# Designing an antibody against a bacterial HEPN domain protein

The target is a bacterial HEPN domain-containing protein: MPDIDAARLFLTAGQRDLQALGNMLDAQAFPLEIFGFHAQQAVEKCLKSRLALAGREIPRSHNIRHLIVLLEEAGITADNLWDLVSLTAFAVQFRYESFEALDDDLDRPALFARIQGLVASCEGLLGE

The starting design is an antibody Fv: VH: QVQLQQPGAELVKPGASVKLSCKASGYTFTEFNMHWVKQRPGRGLEWIGRIIPAVGAAAYNEKFKSKATLQVDKPSSTAYMQLSSLTSEDSAVYYCAREDVDYSSLFAYWGQGTTLTVSS VL: QAVVTQESALTTSPGETVTLTCRSSTGAVTRGNSPNWVQEKPDHLFTGLIGGTSNRNPGVPARFSGSLIGDKAALTITGGQTEDEAIYFCALIYNGRIVFGGGTKLTVL

Modelled complex:
């Protein structure tokens, strides 16, 4: 049975994380680990919202791959979500940890826009 | 199944550098963070640092900031730690260990360790 | 620098319950320190047992449990077995830094 109340709770939490991301685009003002944490949280919550709408049990998991597999087992197309699985690495809060020298940049505007689209998709499902 | 494969031993001379490897298999390398740990003979563990493979960013124990450099090679799913300006105090067993986020586990899976001997 | 202190050695018998503790020099251990427990068996065989105070890693026997007792983190082995003879390390997080305890040698006679 769909759990609309749980789906709205998760979506609301994901919207808060998205709002935080929009305020953290400046890499000099906000550490990578904080931006990454909120990005992971926003995605996790959107996927849990989708699982709640599908009437599935919501695992106590931060593993994005695990959540995508559960969506597929529920018959929900998730082909476009697999690029997000590496965000799982940010699920642990690194508060106060200082990270040095990056080999690869995290494209914050692009990731923010990607997650904004995911949140909008979840909003559409609940608003209709 | 998760496996972290490390060479068993390295013998190096004082003043040299060495690059220790940790090849990961059984999971998608960029999904979980990797730690490096030093064990001196007898007992005792020291945390050296942590690397985020997806972006190559590392955080270090201050004691090791001038000694260790953490890196990854994503195509080969291999984490590396370079140790510089080696002395006898660097003789130890060095482990890589992977996190598991769902259990808040910092050291869920361990390599077998590389025994580094610094000897003239 | 924070110091993490464990019993240096404990002895137990098969079937008995034993509790190992992990104390912080900075004050009470909390869930915010994310206590982790690691087992070392002969030939440098390391296994992660407990994360985040009480979360048992996959494949870890149910006789191992983690908790906070008073101001300390604790690892309890309920009904210990001879194969539980090992060195047990705790690790605590302080502002993103990780500090290991000195390890407890558990002997099972």
């Amino acid at each position: 049975m769909p759990d609309i109340d749980a789906a709205r709770l998760f979506l609301t939490a994901g919207q808060r994380d998205l709002q935080a991301l929009g305020n953290m685009l400046d890499a000099q003002a906000f550490p990578l680990e904080i931006f990454g944490f909120h990005a992971q949280q926003a995605v996790e919550k959107c996927l849990k919202s989708r699982l709640a709408l599908a009437g599935r049990e919501i695992p106590r998991s931060h593993n994005i791959r695990h959540l995508i597999v559960l969506l597929e087992e529920a018959g929900i197309t998730a082909d476009n979500l697999w690029d997000l699985v590496s965000l799982t690495a940010f699920a642990v809060q690194f508060r106060y940890e200082s990270f040095e020298a990056l080999d690869d940049d995290l494209d914050r505007p692009a990731l923010f826009a990607r997650i904004q689209g995911l949140v909008a998709s979840c909003e559409g499902l609940l608003g209709e | 199944q998760v496996q972290l494969q490390q060479p068993g031993a390295e013998l190096v001379k004082p003043g040299a550098s060495v690059k220790l490897s940790c090849k990961a298999s059984g999971y998608t390398f960029t999904e979980f963070n990797m730690h490096w740990v030093k064990q001196r003979p007898g007992r005792g563990l020291e945390w050296i640092g942590r690397i985020i493979p997806a972006v190559g960013a590392a955080a270090y124990n201050e004691k090791f900031k001038s000694k260790a450099t953490l890196q990854v090679d994503k195509p080969s799913s291999t984490a590396y730690m370079q140790l510089s300006s080696l002395t006898s105090e660097d003789s130890a067993v060095y482990y890589c260990a992977r996190e598991d986020v769902d259990y808040s586990s910092l050291f869920a899976y361990w390599g077998q360790g590389t025994t580094l001997t610094v000897s003239s | 620098q924070a110091v993490v202190t464990q019993e240096s050695a404990l002895t137990t018998s098969p079937g008995e319950t034993v509790t190992l503790t992990c104390r912080s020099s900075t004050g009470a251990v909390t869930r915010g320190n994310s206590p982790n427990w690691v087992q070392e068996k002969p030939d440098h065989l390391f296994t992660g047992l407990i994360g985040g105070t009480s979360n048992r890693n996959p494949g870890v026997p149910a006789r191992f449990s983690g908790s906070l007792i008073g101001d300390k983190a604790a690892l309890t082995i309920t009904g210990g077995q001879t194969e539980d003879e090992a060195i047990y390390f705790c690790a605590l997080i302080y502002n993103g830094r990780i500090v290991f305890g000195g390890g407890t040698k558990l002997t099972v006679l």

All structures and binding outcomes here are computed, and none comes from an experiment. The prefixes H: and L: mark the antibody's heavy and light chains, and residues without a prefix belong to the target. Numbering is sequential along each chain.

The starting design sits on the target mainly through its heavy chain. In CDR-H1, H:Thr28 and H:Glu31 engage Arg65, while H:Thr30 hydrogen-bonds to Ser86. CDR-H2 covers a hydrophobic patch formed by Leu32, Phe90 and Phe99, with salt bridges nearby from H:Arg50 to Glu97 and from the framework residue H:Lys65 to Glu100. CDR-H3 reaches Ser61 and His62, and L:Asn95 rests against Tyr96. Each variant is built on and compared with the baseline, meaning the best design so far.

Variant 1. Changing H:alanine 57 to tryptophan and H:aspartate 102 to serine is expected to hurt greatly. In the baseline, H:Ala57 in CDR-H2 lies against Phe99, and H:Asp102 in CDR-H3 hydrogen-bonds to Ser61 and the His62 backbone. Tryptophan may crowd its site and serine may fall short of those partners, but the variant has no reliable pose to check.

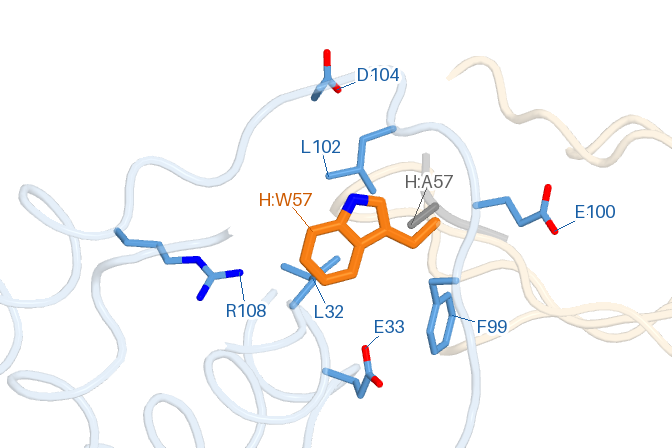
H:alanine 57 to tryptophan, overlaid on the baseline pose near Leu32, Phe99 and Glu100, with the old side chain gray, the new one orange and target residues blue. In every panel, a dashed line is a polar contact in that particular model; the discussion ignores those that don't recur across predictions.

Variant 2. H:phenylalanine 32 to alanine, H:alanine 58 to arginine, H:alanine 59 to valine and H:valine 101 to tyrosine are together expected to hurt badly. Beforehand, H:Phe32 only grazes the target, H:Ala58 shares a backbone hydrogen bond with Glu100, H:Ala59 meets Glu97 and Phe99, and H:Val101 nestles against His62, Ala91 and Val92. The larger side chains may not fit, though the new arrangement is too uncertain to tell.

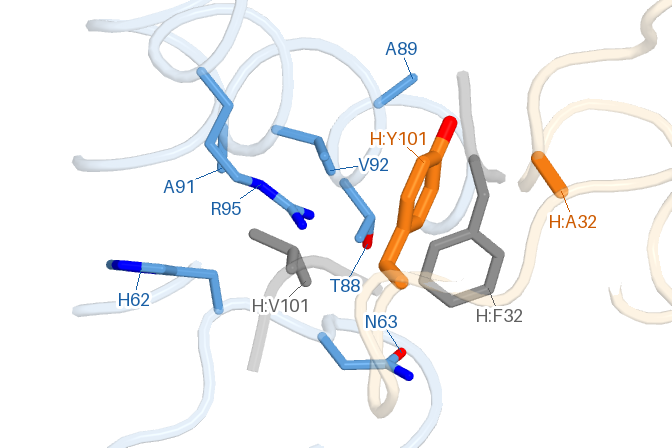
H:valine 101 to tyrosine and H:phenylalanine 32 to alanine, with His62, Thr88 and Val92.

Variant 3. Pairing H:valine 101 to tyrosine with L:asparagine 95 to tryptophan is also expected to hurt severely. Both bring large rings to existing contacts, in CDR-H3 beside His62 and in CDR-L3 beside Tyr96. Crowding is plausible, but no dependable complex emerges.

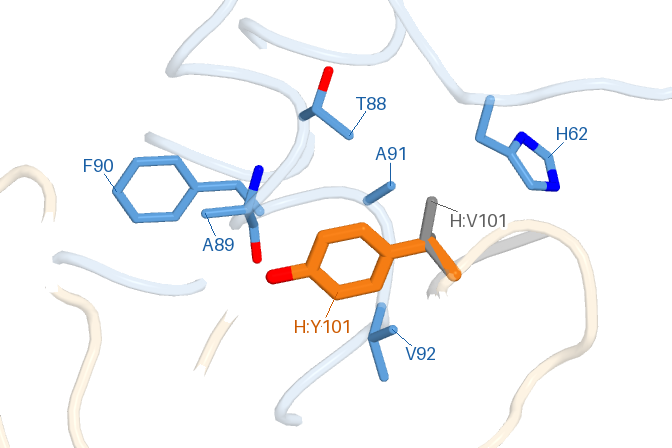
H:valine 101 to tyrosine, overlaid on the baseline pose beside His62, Ala91 and Val92.

Variant 4. This variant combines H:threonine 30 to tyrosine, H:phenylalanine 32 to asparagine, H:isoleucine 52 to threonine and H:aspartate 102 to glutamate, and is expected to hurt greatly. Its pose is unresolved. Threonine offers less nonpolar surface where H:Ile52 covers Phe90 and Phe99, and the substitutions at H:Thr30 and H:Asp102 could disturb their hydrogen bonds.

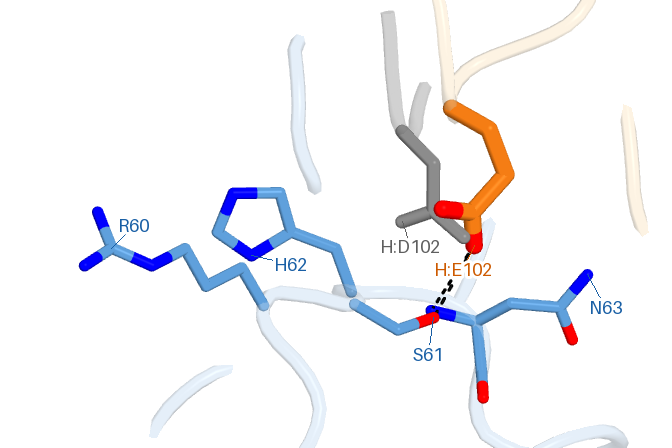
H:aspartate 102 to glutamate, beside Arg60, Ser61, His62 and Asn63.

Variant 5. Substituting H:threonine 30 to asparagine, H:isoleucine 52 to alanine, H:valine 55 to asparagine and H:alanine 59 to isoleucine is expected to hurt sharply. Shrinking H:Ile52 and making H:Val55 polar probably weakens the cover over Phe90, Phe99 and Leu32. That inference rests on the old contacts, since the variant cannot be placed reliably.

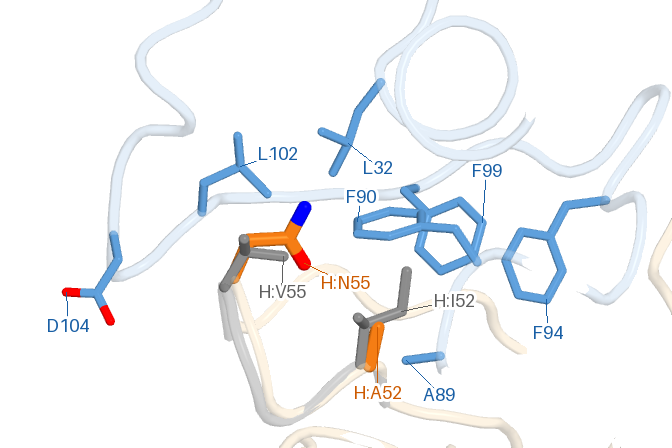
H:valine 55 to asparagine and H:isoleucine 52 to alanine, overlaid on the baseline pose near Leu32, Phe90 and Phe99.

Variant 6. On its own, H:aspartate 102 to leucine is expected to hurt greatly. Leucine has roughly the shape of aspartate, but no side-chain oxygens to accept hydrogen bonds from Ser61 and the His62 backbone. This substitution alone leaves the pose uncertain, suggesting that those bonds anchor CDR-H3.

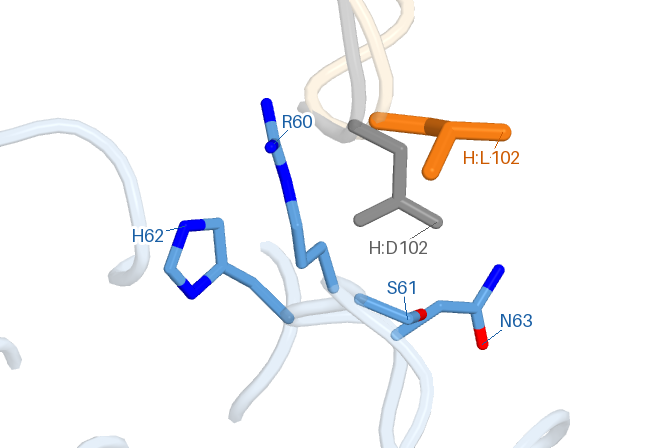
H:aspartate 102 to leucine, overlaid on the baseline pose beside Ser61 and His62.

Variant 7. H:glutamate 31 to glutamine with H:alanine 57 to tyrosine is expected to hurt by a wide margin. Glutamine lacks the charge behind the salt bridge to Arg65, while tyrosine adds bulk beside Phe99. Either could be responsible, and there is no trustworthy pose to inspect.

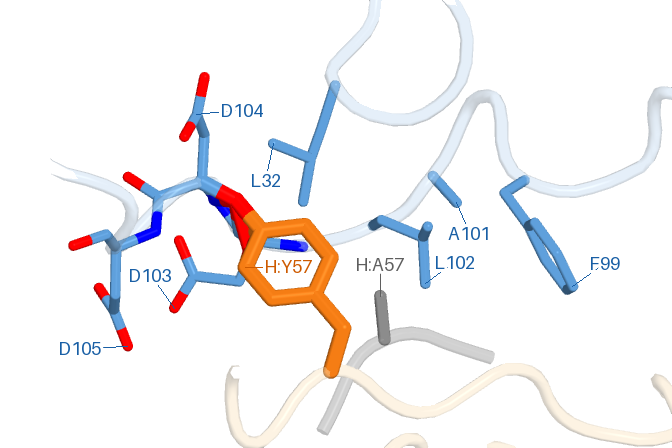
H:alanine 57 to tyrosine, near Leu32, Phe99 and Leu102.

Variant 8. Together, H:asparagine 33 to isoleucine, H:isoleucine 52 to leucine, H:valine 101 to phenylalanine and L:isoleucine 98 to tryptophan are expected to hurt severely. Isoleucine cannot reproduce the hydrogen bond from H:Asn33 to the Ala89 backbone, and the other heavy-chain substitutions reshape nonpolar contacts. L:Ile98 has no lasting contact to lose. How the variant would sit remains unclear.

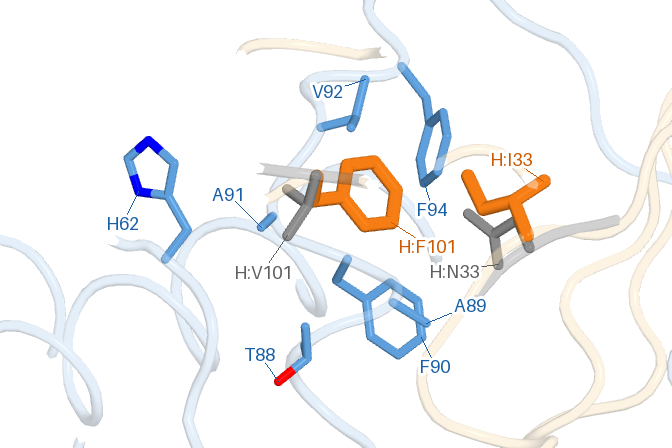
H:valine 101 to phenylalanine and H:asparagine 33 to isoleucine, overlaid on the baseline pose near His62, Ala89 and Val92.

Variant 9. H:valine 101 to phenylalanine plus L:asparagine 33 to glutamine is expected to hurt badly. No convincing pose results. Because L:Asn33 in CDR-L1 does not consistently touch the target, the ring replacing H:Val101 is the likelier cause, although it is not tested alone. The starting design remains the baseline.

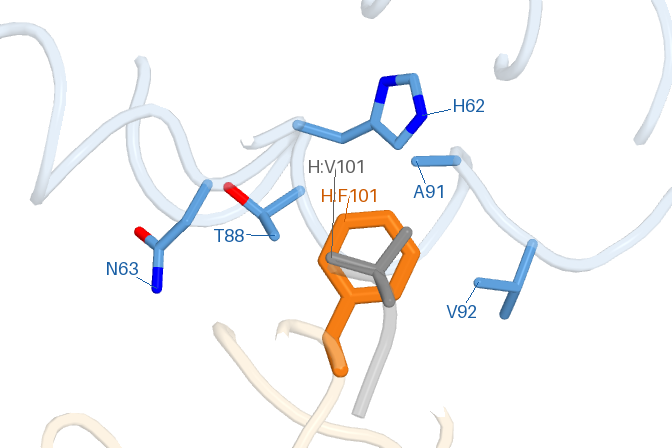
H:valine 101 to phenylalanine, with His62, Thr88, Ala91 and Val92.

Variant 10. On its own, H:alanine 54 to phenylalanine is expected to help. This CDR-H2 alanine only brushes Ser86, whereas the ring lies against both Ser86 and Phe90. Covering more of the hydrophobic patch seems to outweigh the loss of contacts between H:Val101 and Val92 and between L:Asn95 and Tyr96. This becomes the baseline.

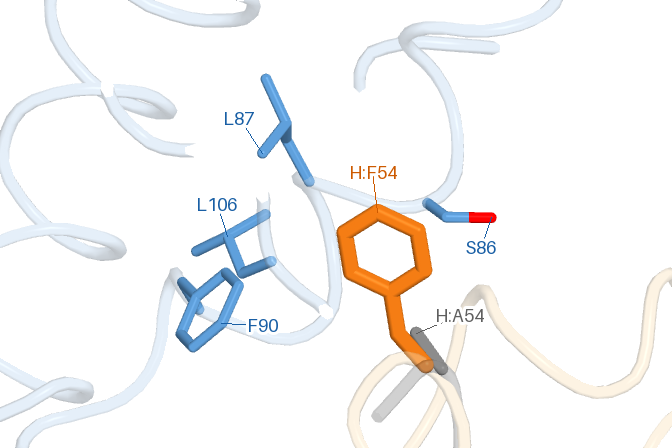
H:alanine 54 to phenylalanine, with Ser86, Leu87, Phe90 and Leu106.

Variant 11. Changing L:isoleucine 93 to valine is expected to make little difference. Neither side chain holds a contact with the target from this CDR-L3 position. The Val92 and Tyr96 contacts return, and L:Gly96 gains a backbone hydrogen bond with Arg95, but these bring no evident benefit. The substitution is not kept.

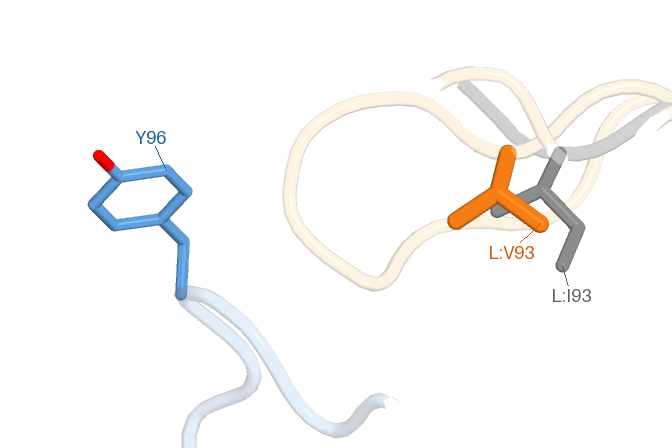
L:isoleucine 93 to valine, near Tyr96.

Variant 12. Combining H:tyrosine 103 to arginine with L:serine 34 to tyrosine is expected to help. These positions, in CDR-H3 and CDR-L1, make no persistent target contact before or after. Elsewhere, H:Val55 gains a backbone hydrogen bond with Asp105, and H:Phe32 stops resting on Thr88. The contacts do not clearly explain the gain, which may be indirect. Both substitutions enter the baseline.

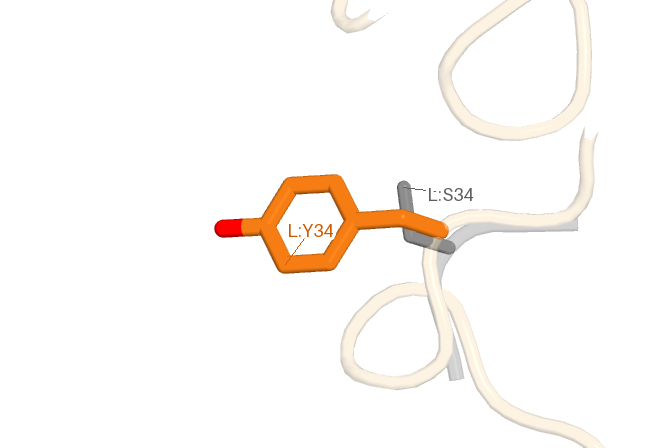
L:serine 34 to tyrosine, with no target residue close enough to draw.

Variant 13. H:isoleucine 52 to phenylalanine, H:aspartate 100 to glutamate, L:arginine 31 to threonine and L:glycine 32 to serine are jointly expected to help. H:Phe52 keeps the contacts with Phe90 and Phe99 and adds Ala89, while the other positions have no steady partner. The pose shifts: H:Asn33 trades its Ala89 hydrogen bond for one to Gln93, H:Arg50 also bonds to Gln93, H:His35 meets Tyr96, and H:Val55 leaves Phe90. A ring plausibly suits this aromatic patch, but the credit belongs to the whole set, which is carried forward.

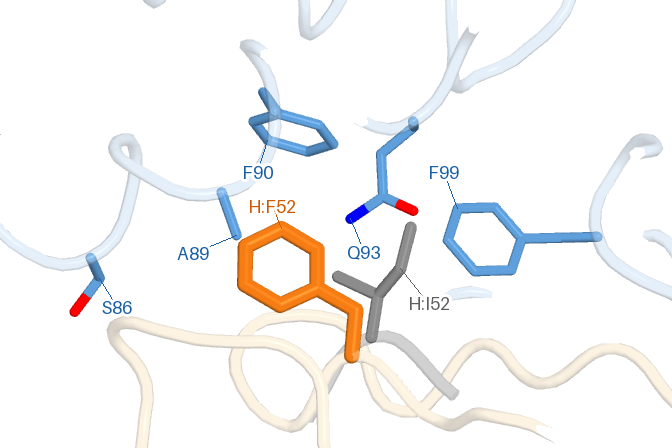
H:isoleucine 52 to phenylalanine, with Ala89, Phe90, Gln93 and Phe99.

Variant 14. H:phenylalanine 54 to tyrosine is expected neither to help nor to hurt appreciably. Both rings contact Ser86, Leu87, Phe90 and Leu106, and the added hydroxyl gains no hydrogen bond to the target. The ring itself appears to be what matters. The baseline keeps phenylalanine.

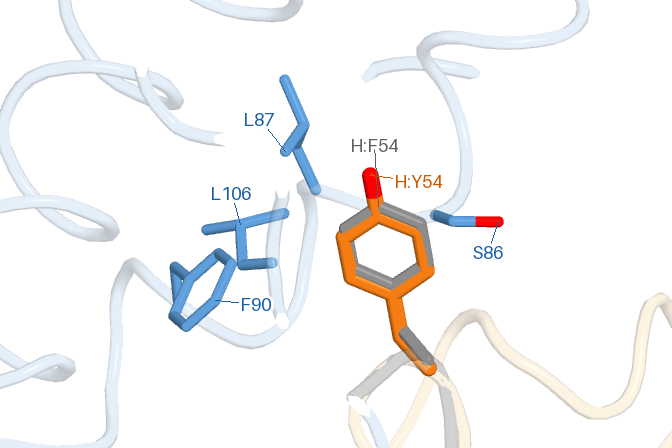
H:phenylalanine 54 to tyrosine, with Ser86, Leu87, Phe90 and Leu106.

Variant 15. Changing H:phenylalanine 52 to isoleucine, H:phenylalanine 54 to alanine, H:valine 101 to phenylalanine and L:tyrosine 34 to aspartate is expected to hurt greatly. H:Ile52 retains only Phe90, H:Ala54 merely skims Ser86, and H:Phe101 touches Thr88 and Val92 as valine does. Hydrogen bonds to Ser86 and Gln93 disappear, as does the contact between H:His35 and Tyr96. A new salt bridge from L:Asp34 to Arg95 and fresh packing elsewhere do not compensate. Losing the CDR-H2 rings probably contributes, and the baseline stands.

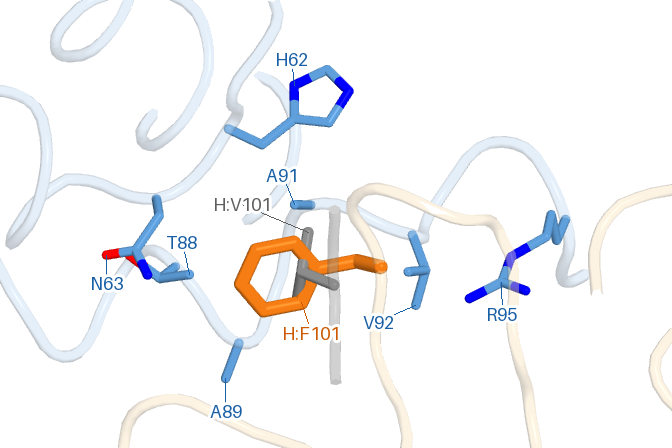
H:valine 101 to phenylalanine, with His62, Thr88, Val92 and Arg95.

Variant 16. By itself, H:aspartate 102 to glycine is expected to hurt severely. The hydrogen bonds to Ser61 and His62 vanish, and glycine only grazes Val92. The pose shifts, with CDR-H1 gaining hydrogen bonds to Ser86 and Glu97 but losing interactions with Ala89, Gln93 and Tyr96. As with leucine, removing the carboxylate seems to unsettle the wider interface. The substitution is dropped.

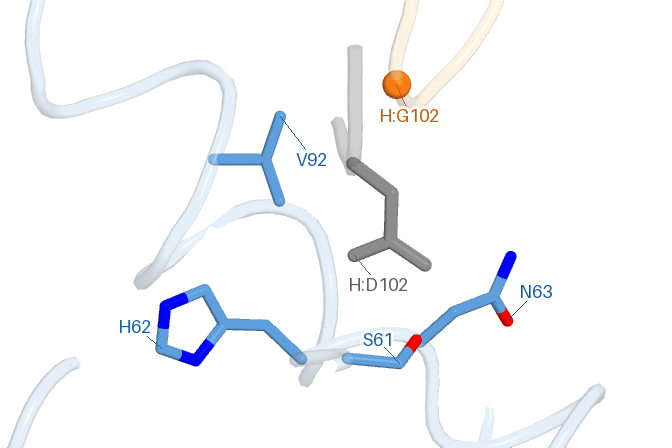
H:aspartate 102 to glycine, with Ser61, His62, Asn63 and Val92.

The best design overall is variant 13: VH: QVQLQQPGAELVKPGASVKLSCKASGYTFTEFNMHWVKQRPGRGLEWIGRIFPFVGAAAYNEKFKSKATLQVDKPSSTAYMQLSSLTSEDSAVYYCAREEVDRSSLFAYWGQGTTLTVSS VL: QAVVTQESALTTSPGETVTLTCRSSTGAVTTSNYPNWVQEKPDHLFTGLIGGTSNRNPGVPARFSGSLIGDKAALTITGGQTEDEAIYFCALIYNGRIVFGGGTKLTVL

It carries the substitutions of variants 10, 12 and 13, and is predicted to bind far better than the starting design, with a confidently modelled interface.

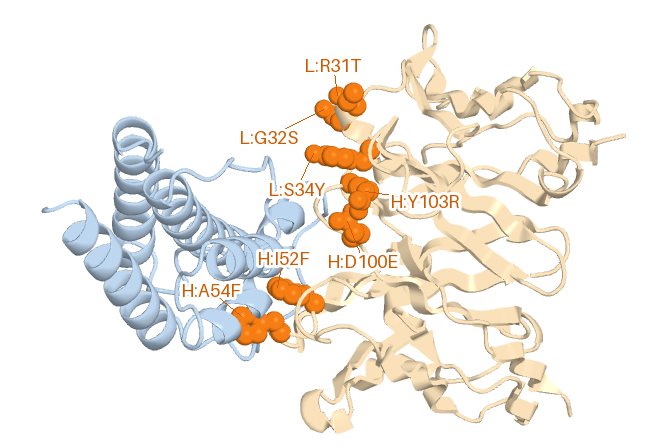
The final complex, with the target pale blue, the antibody pale orange and side chains that differ from the start as orange spheres.

For this target, the predictions favor aromatic cover over the hydrophobic patch around Phe90. The clearest case is H:Phe54, where tyrosine serves about equally well. H:Phe52 extends that cover to Ala89 and Phe99, though its benefit is seen only in combination, and H:Val55 meets Leu32 and Leu106.

They also favor keeping H:Asp102 as a short, charged hydrogen-bond acceptor for Ser61 and the His62 backbone. Around these sites, the final model pairs opposite charges: H:Glu31 with Arg65, H:Glu99 with Arg95, H:Lys65 with Glu100, H:Lys74 with Asp105 and L:Arg97 with Glu97. H:Asn33 and H:Arg50 supply hydrogen bonds to Gln93, while H:His35, L:Ile93 and L:Ile98 gather around Tyr96.

The predictions argue most directly against replacing H:Asp102. More tentatively, since these substitutions always come with others, they disfavor aromatic rings in place of the compact H:Val101 and H:Ala57, and small or polar side chains in place of H:Phe52 and H:Val55.